# Substitutions in a minibinder against a Fervidobacterium archease

A phenylalanine set among the acidic side chains of a helix marked the binding site on the target, the archease domain-containing protein of Fervidobacterium thailandense. All structures and binding effects described here were computed, and none was measured.

Target sequence: MFKDISHTADLAYEVVCRDGEELLKDVIEIVRTHTEFQEEAVRGKNGAKVQKSKRKCYNKLRNLDNVDEDLLFDIVNEIILIIDTGYFPTKVEGTCVYFESRKAVCRLKALTYHMLTIEKEGDNFRIRMVFDV

Starting sequence of the 80-residue minibinder: QLDVETLIRKMKSDGRKEKVYKIYKIYVEALEEVENSGYSPEEAREIRRRIKEFFLRQIANFLRRKEREREREKRKKRKQ

Computed backbone of the complex, before any changes:
């Protein structure tokens, strides 16, 4: 009997997109799929729910022809980090991601450089991402 | 915090050090965010622990990509 002991590269995704907005929407859906919510935030001083928001814009994603693996590594991992600091992505507009405060834990530990690629195919880009879990 | 700064200082000066420093900047900004967010001391401690683990993992992933490529090439050379 044998077992697969490759735990560091458990999840691989392939994204096909036309532009940076579609890429971000797909990335956000991948991240959401692997995010578990924790207890609701404690209410504020007057019993009102405390609500904070955050926006991160990635202008370099406006032209995917200029995007390499290092930029993908930086952007995707920043999104995961923001979730770990207590935010949850709620919307993508253009190349901006909007977050609202919510305690959550993302099962994806990091996007790795393992087999990380972005390749142009006609009017589309094909992106391969492998995450540690 | 101390282990992170020590790691960066011990790295050889080349293009890899600049990438690690970029990752470190993100880590510092995340810590500042937690400090300014009004979390309880217990919440802040746990969040900082996750941020440190995230940063070290990013560094490890970056530094290990050459090793993974070398291992893959060794497997392709296997002939019998």
């Amino acid at each position: 009997m044998f077992k697969d002991i490759s735990h560091t590269a458990d999840l691989a995704y392939e994204v096909v997109c036309r532009d940076g907005e579609e890429l971000l929407k797909d990335v956000i859906e991948i991240v959401r799929t692997h995010t578990e919510f924790q207890e609701e935030a404690v209410r504020g001083k007057n019993g009102a729910k405390v609500q904070k928001s955050k926006r991160k814009c990635y202008n370099k994603l406006r032209n995917l022809d200029n995007v390499d693996e290092d930029l993908l590594f930086d952007i995707v991992n920043e999104i995961i980090l923001i979730i770990d600091t207590g935010y949850f992505p709620t919307k993508v507009e253009g190349t901006c991601v909007y977050f609202e405060s919510r305690k959550a834990v993302c099962r994806l530990k990091a996007l790795t450089y393992h087999m990380l690629t972005i390749e142009k195919e006609g009017d589309n880009f094909r992106i391969r991402m492998v995450f540690d879990v | 915090q101390l282990d992170v700064e020590t790691l960066i200082r011990k790295m050889k000066s080349d293009g890899r050090k600049e990438k690690v420093y970029k990752i470190y900047k993100i880590y510092v900004e995340a810590l500042e965010e937690v400090e300014n967010s009004g979390y309880s001391p217990e919440e802040a401690r746990e969040i900082r622990r996750r941020i440190k683990e995230f940063f070290l993992r990013q560094i490890a992933n970056f530094l290990r990509r050459k090793e993974r490529e070398r291992e893959r090439e060794k497997r392709k050379k296997r002939k019998q």

The binder's second and third helices lay against the target helix bearing that residue, Phe73, and reached the neighbouring strands and loops. Each variant was made from, and compared with, the best design so far, called the template.

## Valine in place of Ile47

Binder Ile47, in helix 3, only grazed target Asp84 and Thr85. The valine variant showed essentially unchanged predicted binding and was not retained. Val47 still brushed Asp84, suggesting that the missing methyl group had contributed little.

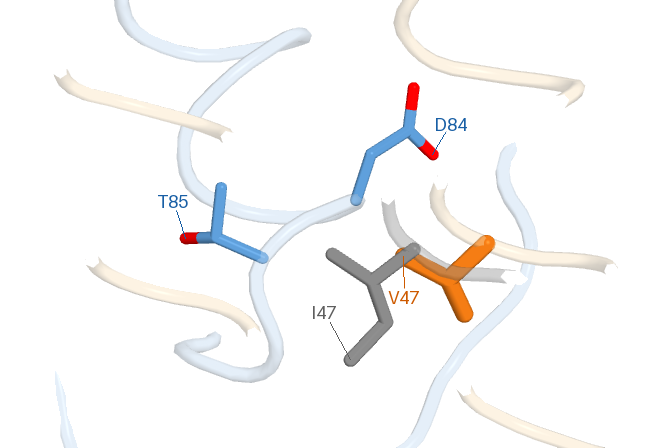
Valine (orange) in place of binder Ile47 (gray), with target Asp84 and Thr85 (blue). In every panel, a dashed line is a polar contact in that particular model; the description keeps to bonds found in a majority of the models.

## Alanine in place of Arg50

Binder Arg50, in helix 3, hydrogen-bonded to the backbone of target Asp84. The alanine variant was expected to bind more weakly than the template and was discarded. It could not be placed reliably on the target, perhaps because a methyl side chain cannot supply that bond.

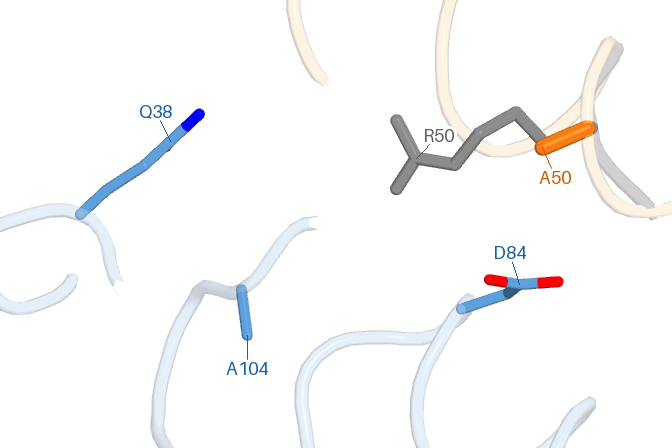
Alanine in place of binder Arg50, with target Gln38, Asp84 and Ala104.

## Tryptophan in place of Phe62

Binder Phe62, in helix 3, rested against target Tyr113. Tryptophan moved predicted binding in neither direction, so phenylalanine stayed. The larger ring met the same tyrosine and found no additional partner.

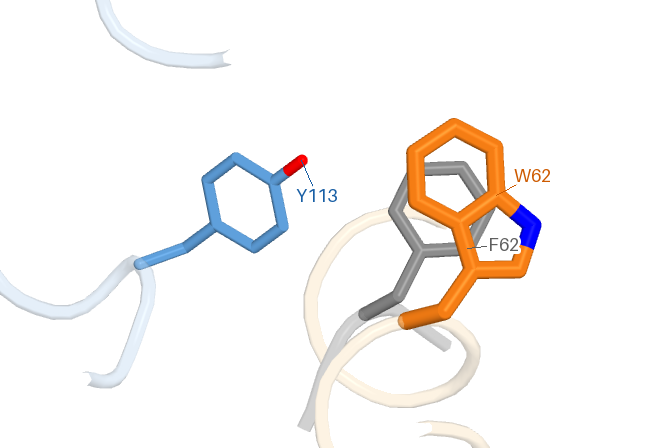
Tryptophan in place of binder Phe62, with target Tyr113.

## Valine in place of Lys19 and methionine in place of Ile26

In binder helix 2, Lys19 lay against target Phe73 and formed a salt bridge with Asp74, while Ile26 skimmed target Leu81. The double variant showed reduced predicted binding and was dropped. Its position on the target was uncertain. Loss of the charge pair was a plausible cause, although neither substitution was tested alone.

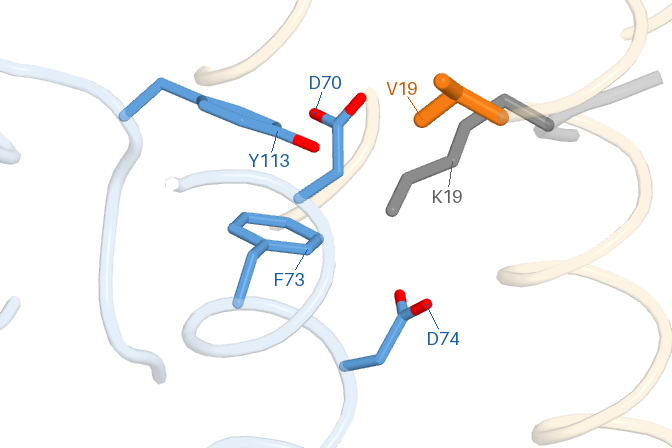
Valine in place of binder Lys19, with target Asp70, Phe73, Asp74 and Tyr113.

## Aspartate in place of Glu33

Binder Glu33, in helix 2, formed a salt bridge with target Lys54 and a hydrogen bond with Tyr87. The aspartate variant was expected to bind about as tightly as the template, which was kept. The shorter acid held Lys54 but lost Tyr87, implying that charge mattered more than that hydrogen bond.

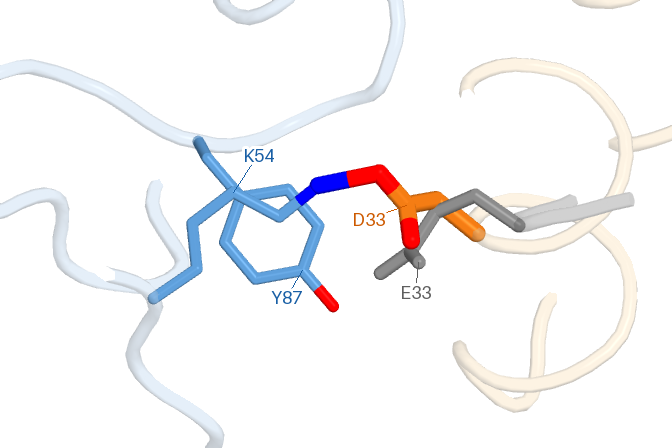
Aspartate in place of binder Glu33, with target Lys54 and Tyr87.

## Leucine in place of both Ile8 and Arg57

Binder Ile8, in helix 1, had no consistent target contact, whereas Arg57, in helix 3, lay along target Lys109 and Ala110. The leucines pushed predicted binding downward and were not kept. No dependable binding geometry emerged. Its interface location made Arg57 the likelier source of the loss, though an effect of Leu8 on the fold remained possible.

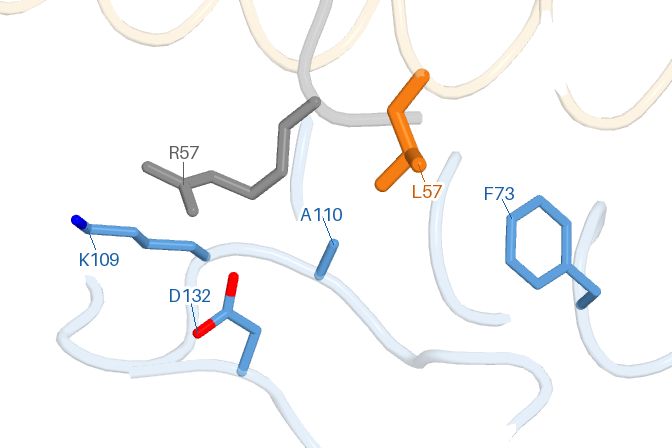
Leucine in place of binder Arg57, with target Phe73, Lys109, Ala110 and Asp132.

## Lysine in place of Glu33 and methionine in place of Ile47

Binder Glu33 engaged target Lys54 and Tyr87, and binder Ile47 sat at the margin of target Asp84 and Thr85. This variant showed greatly reduced predicted binding and was rejected. Its contacts could not be assigned with confidence. Charge reversal probably caused repulsion from target Lys54, but the methionine may have contributed.

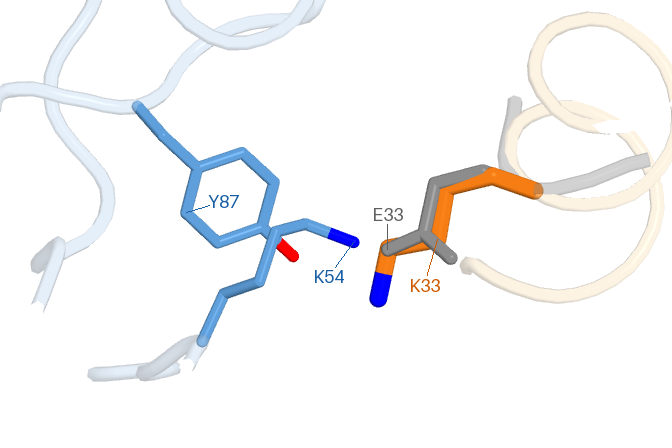
Lysine in place of binder Glu33, overlaid on the template's pose, with target Lys54 and Tyr87.

## Aspartate in place of Glu33 and leucine in place of Ile51

Binder Glu33 paired with target Lys54, while Ile51, in binder helix 3, contacted target Leu81 and Thr85. The variant was expected to bind about as tightly as the template and did not replace it. These contacts all survived, as suited conservative substitutions, although binder Glu29 now approached the like-charged target Glu78.

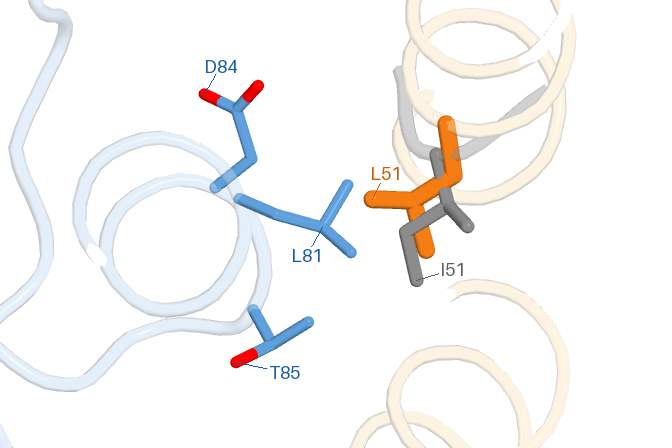
Leucine in place of binder Ile51, with target Leu81, Asp84 and Thr85.

## Arginine in place of Tyr39 and tyrosine in place of Arg50

Binder Tyr39, in a loop, and Arg50 hydrogen-bonded to the target backbone at Thr85 and Asp84, respectively. Exchanging their side chains lowered predicted binding, and the template stood. The complex was poorly defined. As with alanine at position 50, removal of the arginine may have been responsible, but the loop substitution could not be excluded.

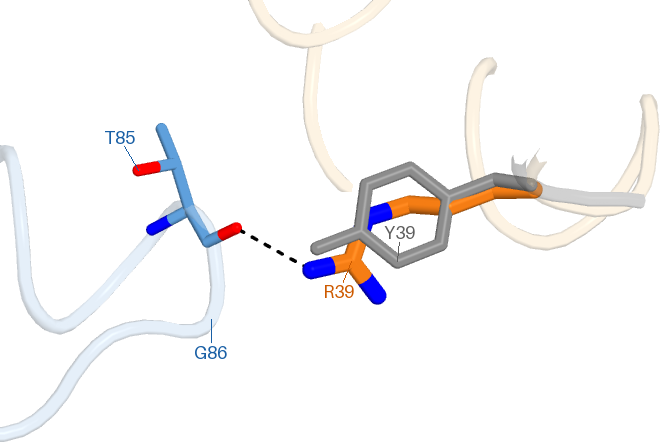
Arginine in place of binder Tyr39, with target Thr85 and Gly86.

## Histidine in place of Lys22 and glutamine in place of Arg57

Binder Lys22, in helix 2, formed a salt bridge with target Asp74, and binder Arg57 contacted target Lys109 and Ala110. The variant showed sharply reduced predicted binding and was discarded. No reliable arrangement was found. Removing positive charge from both positions probably suited this acidic surface poorly, though their shares were unresolved.

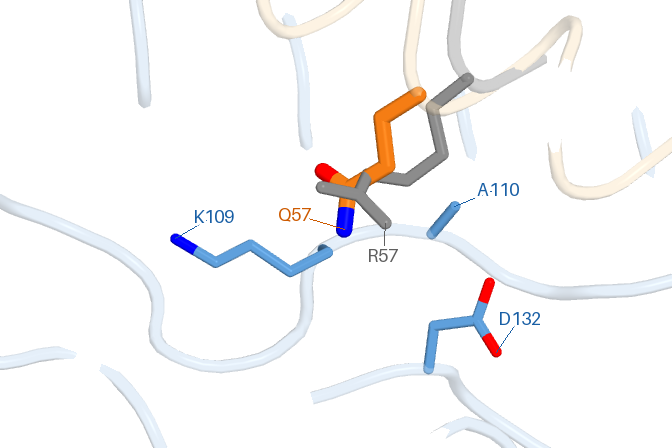
Glutamine in place of binder Arg57, overlaid on the template's pose, with target Lys109, Ala110 and Asp132.

## Arginine in place of Phe54

Binder Phe54, in helix 3, sat against target Asn77, Ile80 and Leu81. The arginine variant was expected to bind far more tightly, and it became the template. Arg54 kept the packing against Ile80 and Leu81, formed a salt bridge with target Asp84, and hydrogen-bonded to the target backbone at Cys106, Leu108 and Lys109.

Its aliphatic stem apparently stood in for the ring, while its guanidinium group satisfied oxygen atoms to which phenylalanine could offer no hydrogen bond. Nearby, binder Arg57 gained a salt bridge with target Asp132, and binder Gln58 lost its hydrogen bond to target Asn77.

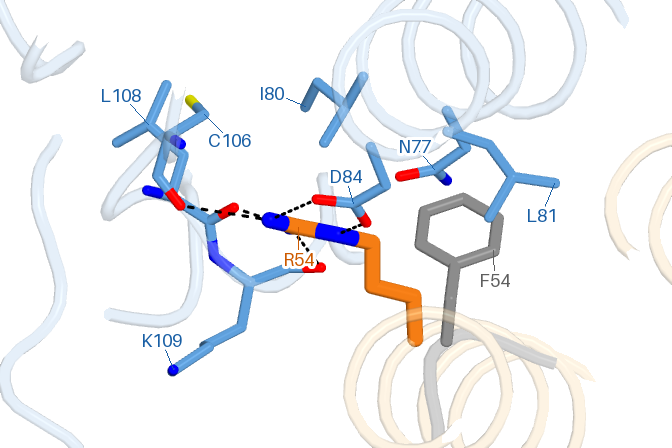
Arginine in place of binder Phe54, with target Asn77, Ile80, Leu81, Asp84, Cys106, Leu108 and Lys109.

## Alanine in place of Ile51 and tryptophan in place of Arg65

Binder Ile51 now contacted target Leu81 and Asp84. Farther along helix 3, Arg65 paired with target Glu69 and Asp70 and leaned on Tyr113. Together the substitutions left predicted binding about level and were not adopted. Ala51 scarcely reached the target, and Trp65 kept only Tyr113, so the lost contacts seemed dispensable, unless opposing effects cancelled.

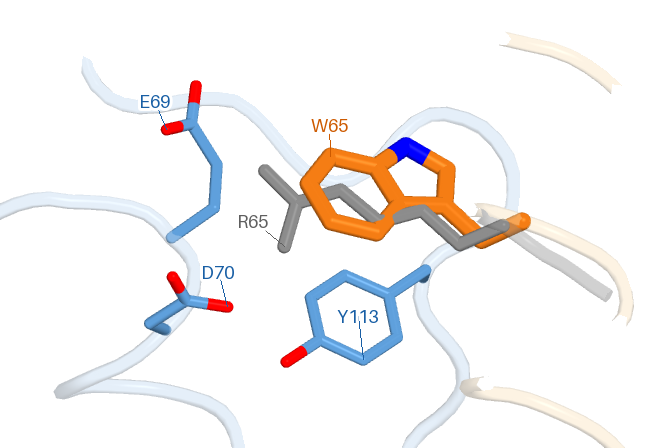
Tryptophan in place of binder Arg65, with target Glu69, Asp70 and Tyr113.

## Glycine in place of Glu43

Binder Glu43, early in helix 3, formed a salt bridge with target Lys103. The glycine variant showed reduced predicted binding and was dropped. The bridge vanished, and binder Glu33 lost contact with target Tyr87. Glycine's flexibility may also have loosened the helix.

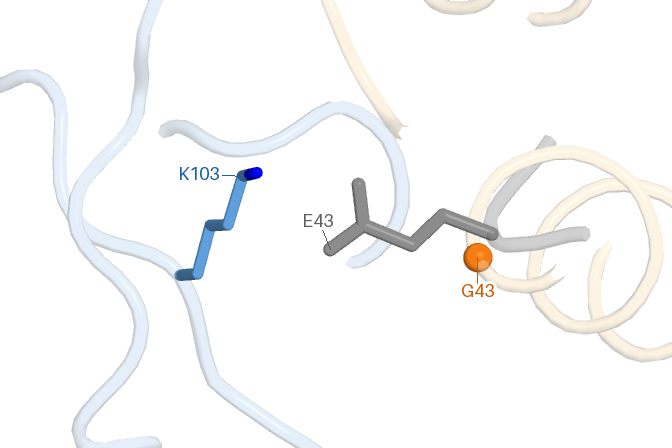
Glycine in place of binder Glu43, with target Lys103.

## Serine in place of Ala30 and phenylalanine in place of Ile51

Binder Ala30, in helix 2, and Ile51 both touched target Leu81, with Ile51 also reaching target Asp84. The variant was expected to bind far more weakly than the template and was rejected. It had no well-defined placement. Since position 51 had accepted leucine and alanine, the bulky ring may have crowded the interface, although a polar serine beside Leu81 could also have been costly.

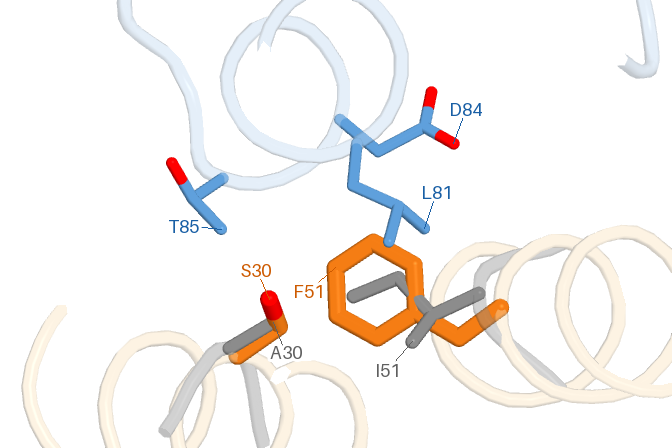
Phenylalanine in place of binder Ile51 and serine in place of Ala30, with target Leu81, Asp84 and Thr85.

## Arginine in place of Lys19

In this template, binder Lys19 paired with target Asp74 and hydrogen-bonded to the backbone of Asp70. Arginine pushed predicted binding upward and was carried forward alongside Arg54. It formed salt bridges with both aspartates and a hydrogen bond with target Tyr113. The broad guanidinium group probably spanned partners that the lysine amine could not reach together.

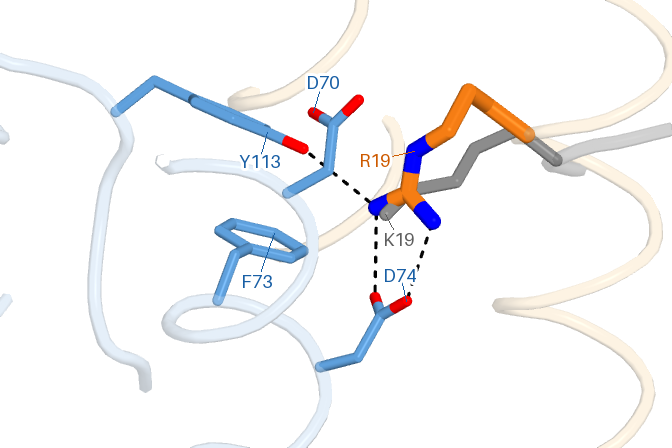
Arginine in place of binder Lys19, with target Asp70, Phe73, Asp74 and Tyr113.

## Methionine in place of Gln58 and histidine in place of Arg65

In binder helix 3, Gln58 lay against target Phe73 and Asn77, while Arg65 paired with target Asp70 and touched Tyr113. The variant showed improved predicted binding, and both substitutions entered the template. Met58 kept the same neighbours, and His65 retained only Tyr113. Elsewhere, binder Glu29 gained a salt bridge with target Lys56. Nonpolar methionine plausibly suited Phe73 better than an amide did, but neither substitution was isolated.

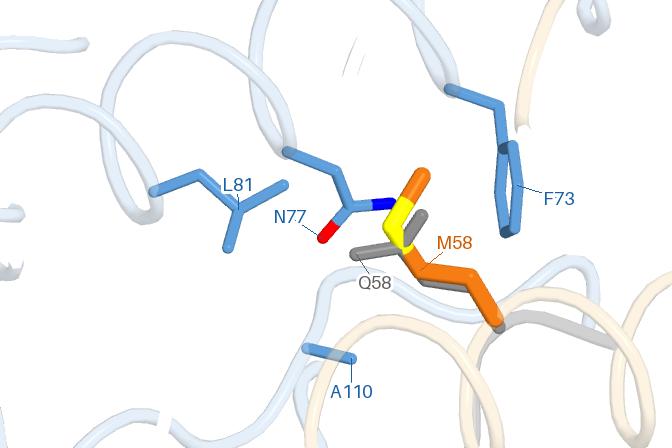
Methionine in place of binder Gln58, with target Phe73, Asn77, Leu81 and Ala110.

## Leucine in place of Asn61

Binder Asn61, in helix 3, contacted target Phe73 and Thr112 and hydrogen-bonded to the Tyr113 backbone. The leucine variant was expected to bind about as tightly as the template, so asparagine remained. Leucine preserved the packing without the hydrogen bond, its greater hydrophobicity perhaps offsetting the loss.

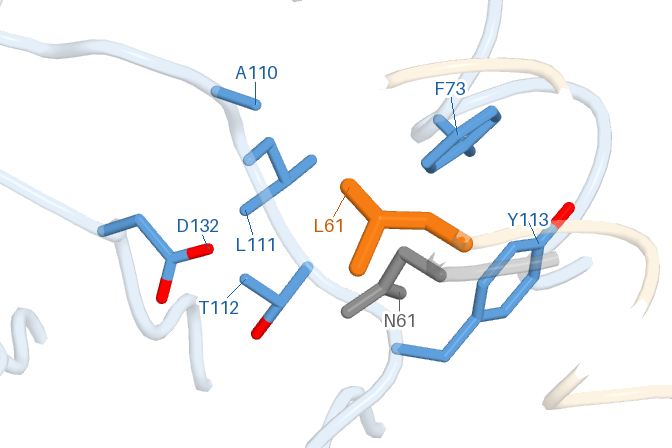
Leucine in place of binder Asn61, with target Phe73, Thr112 and Tyr113 among the residues drawn.

## Phenylalanine in place of Ala30

Binder Ala30 by now made only glancing contact with target Thr85. Phenylalanine drove predicted binding downward and was not kept. The ring reached target Glu78, Leu81, Ile82 and Thr85, but binder Ile26 lost its packing against target Asp74 and Glu78. The added bulk may have propped helix 2 away from the surface.

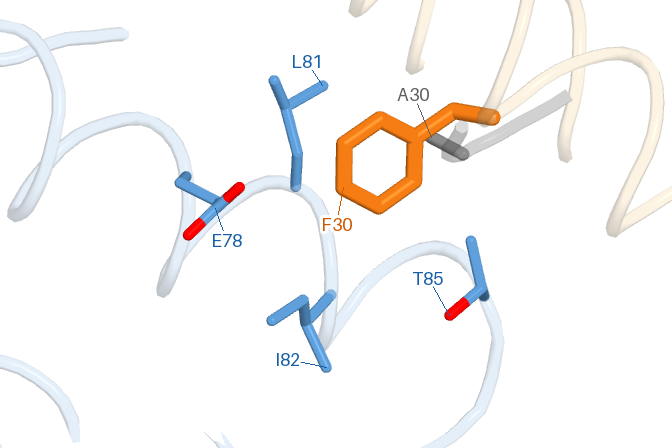
Phenylalanine in place of binder Ala30, with target Glu78, Leu81, Ile82 and Thr85.

## Glutamate in place of Asn36 and leucine in place of Ser37

At the end of binder helix 2, Asn36 brushed target Lys49, and Ser37 lightly touched target Arg43, Gly44, Val50 and Thr85. The variant showed little change in predicted binding and was not adopted. Glu36 made a backbone hydrogen bond with target Lys52, and Leu37 settled against target Tyr87. The contacts did not explain the absence of a gain.

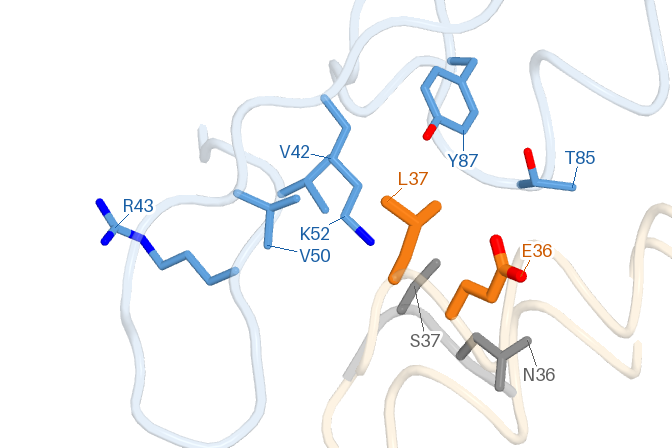
Leucine in place of binder Ser37 and glutamate in place of Asn36, with target Val42, Arg43, Val50, Lys52, Thr85 and Tyr87.

## The resulting design and the target's preferences

The best design carried arginine in place of both Lys19 and Phe54, methionine in place of Gln58 and histidine in place of Arg65. It was predicted to bind far better than the starting design, with a confidently modelled interface.

Final sequence: QLDVETLIRKMKSDGRKERVYKIYKIYVEALEEVENSGYSPEEAREIRRRIKERFLRMIANFLRHKEREREREKRKKRKQ

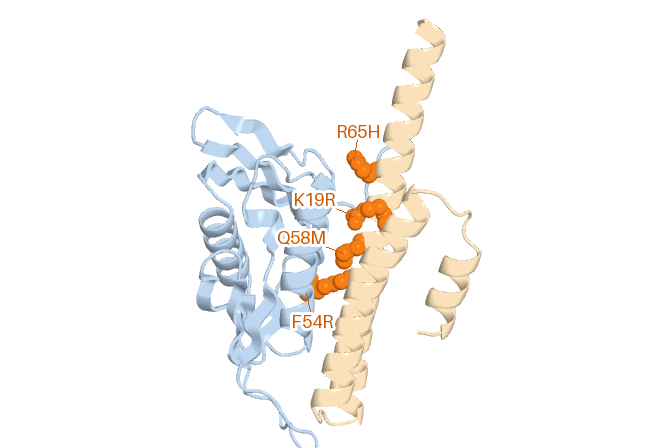
The final complex, with the target pale blue, the binder pale orange and side chains differing from the start as orange spheres.

Above all, the predictions favored arginine at binder position 54, where it could cross target Ile80 and Leu81 and engage Asp84 and the nearby backbone. They also favored arginine at 19, facing target Asp70 and Asp74. Other charges appeared worth keeping: arginines at binder positions 50 and 57, opposite target Asp84 and Asp132, and acids at 33 and 43, opposite target Lys54 and Lys103.

Around target Phe73 and Tyr113, the models preferred binder Met58 and His65 as a pair, and accepted asparagine or leucine at 61 and phenylalanine or tryptophan at 62. Near target Leu81, they favored keeping binder position 30 small and 51 aliphatic. They disfavored phenylalanine at 30, glycine at 43 and alanine at 50. Paired substitutions also argued, less directly, against a positive charge at 33, a ring at 51 and loss of charge at 19 or 57.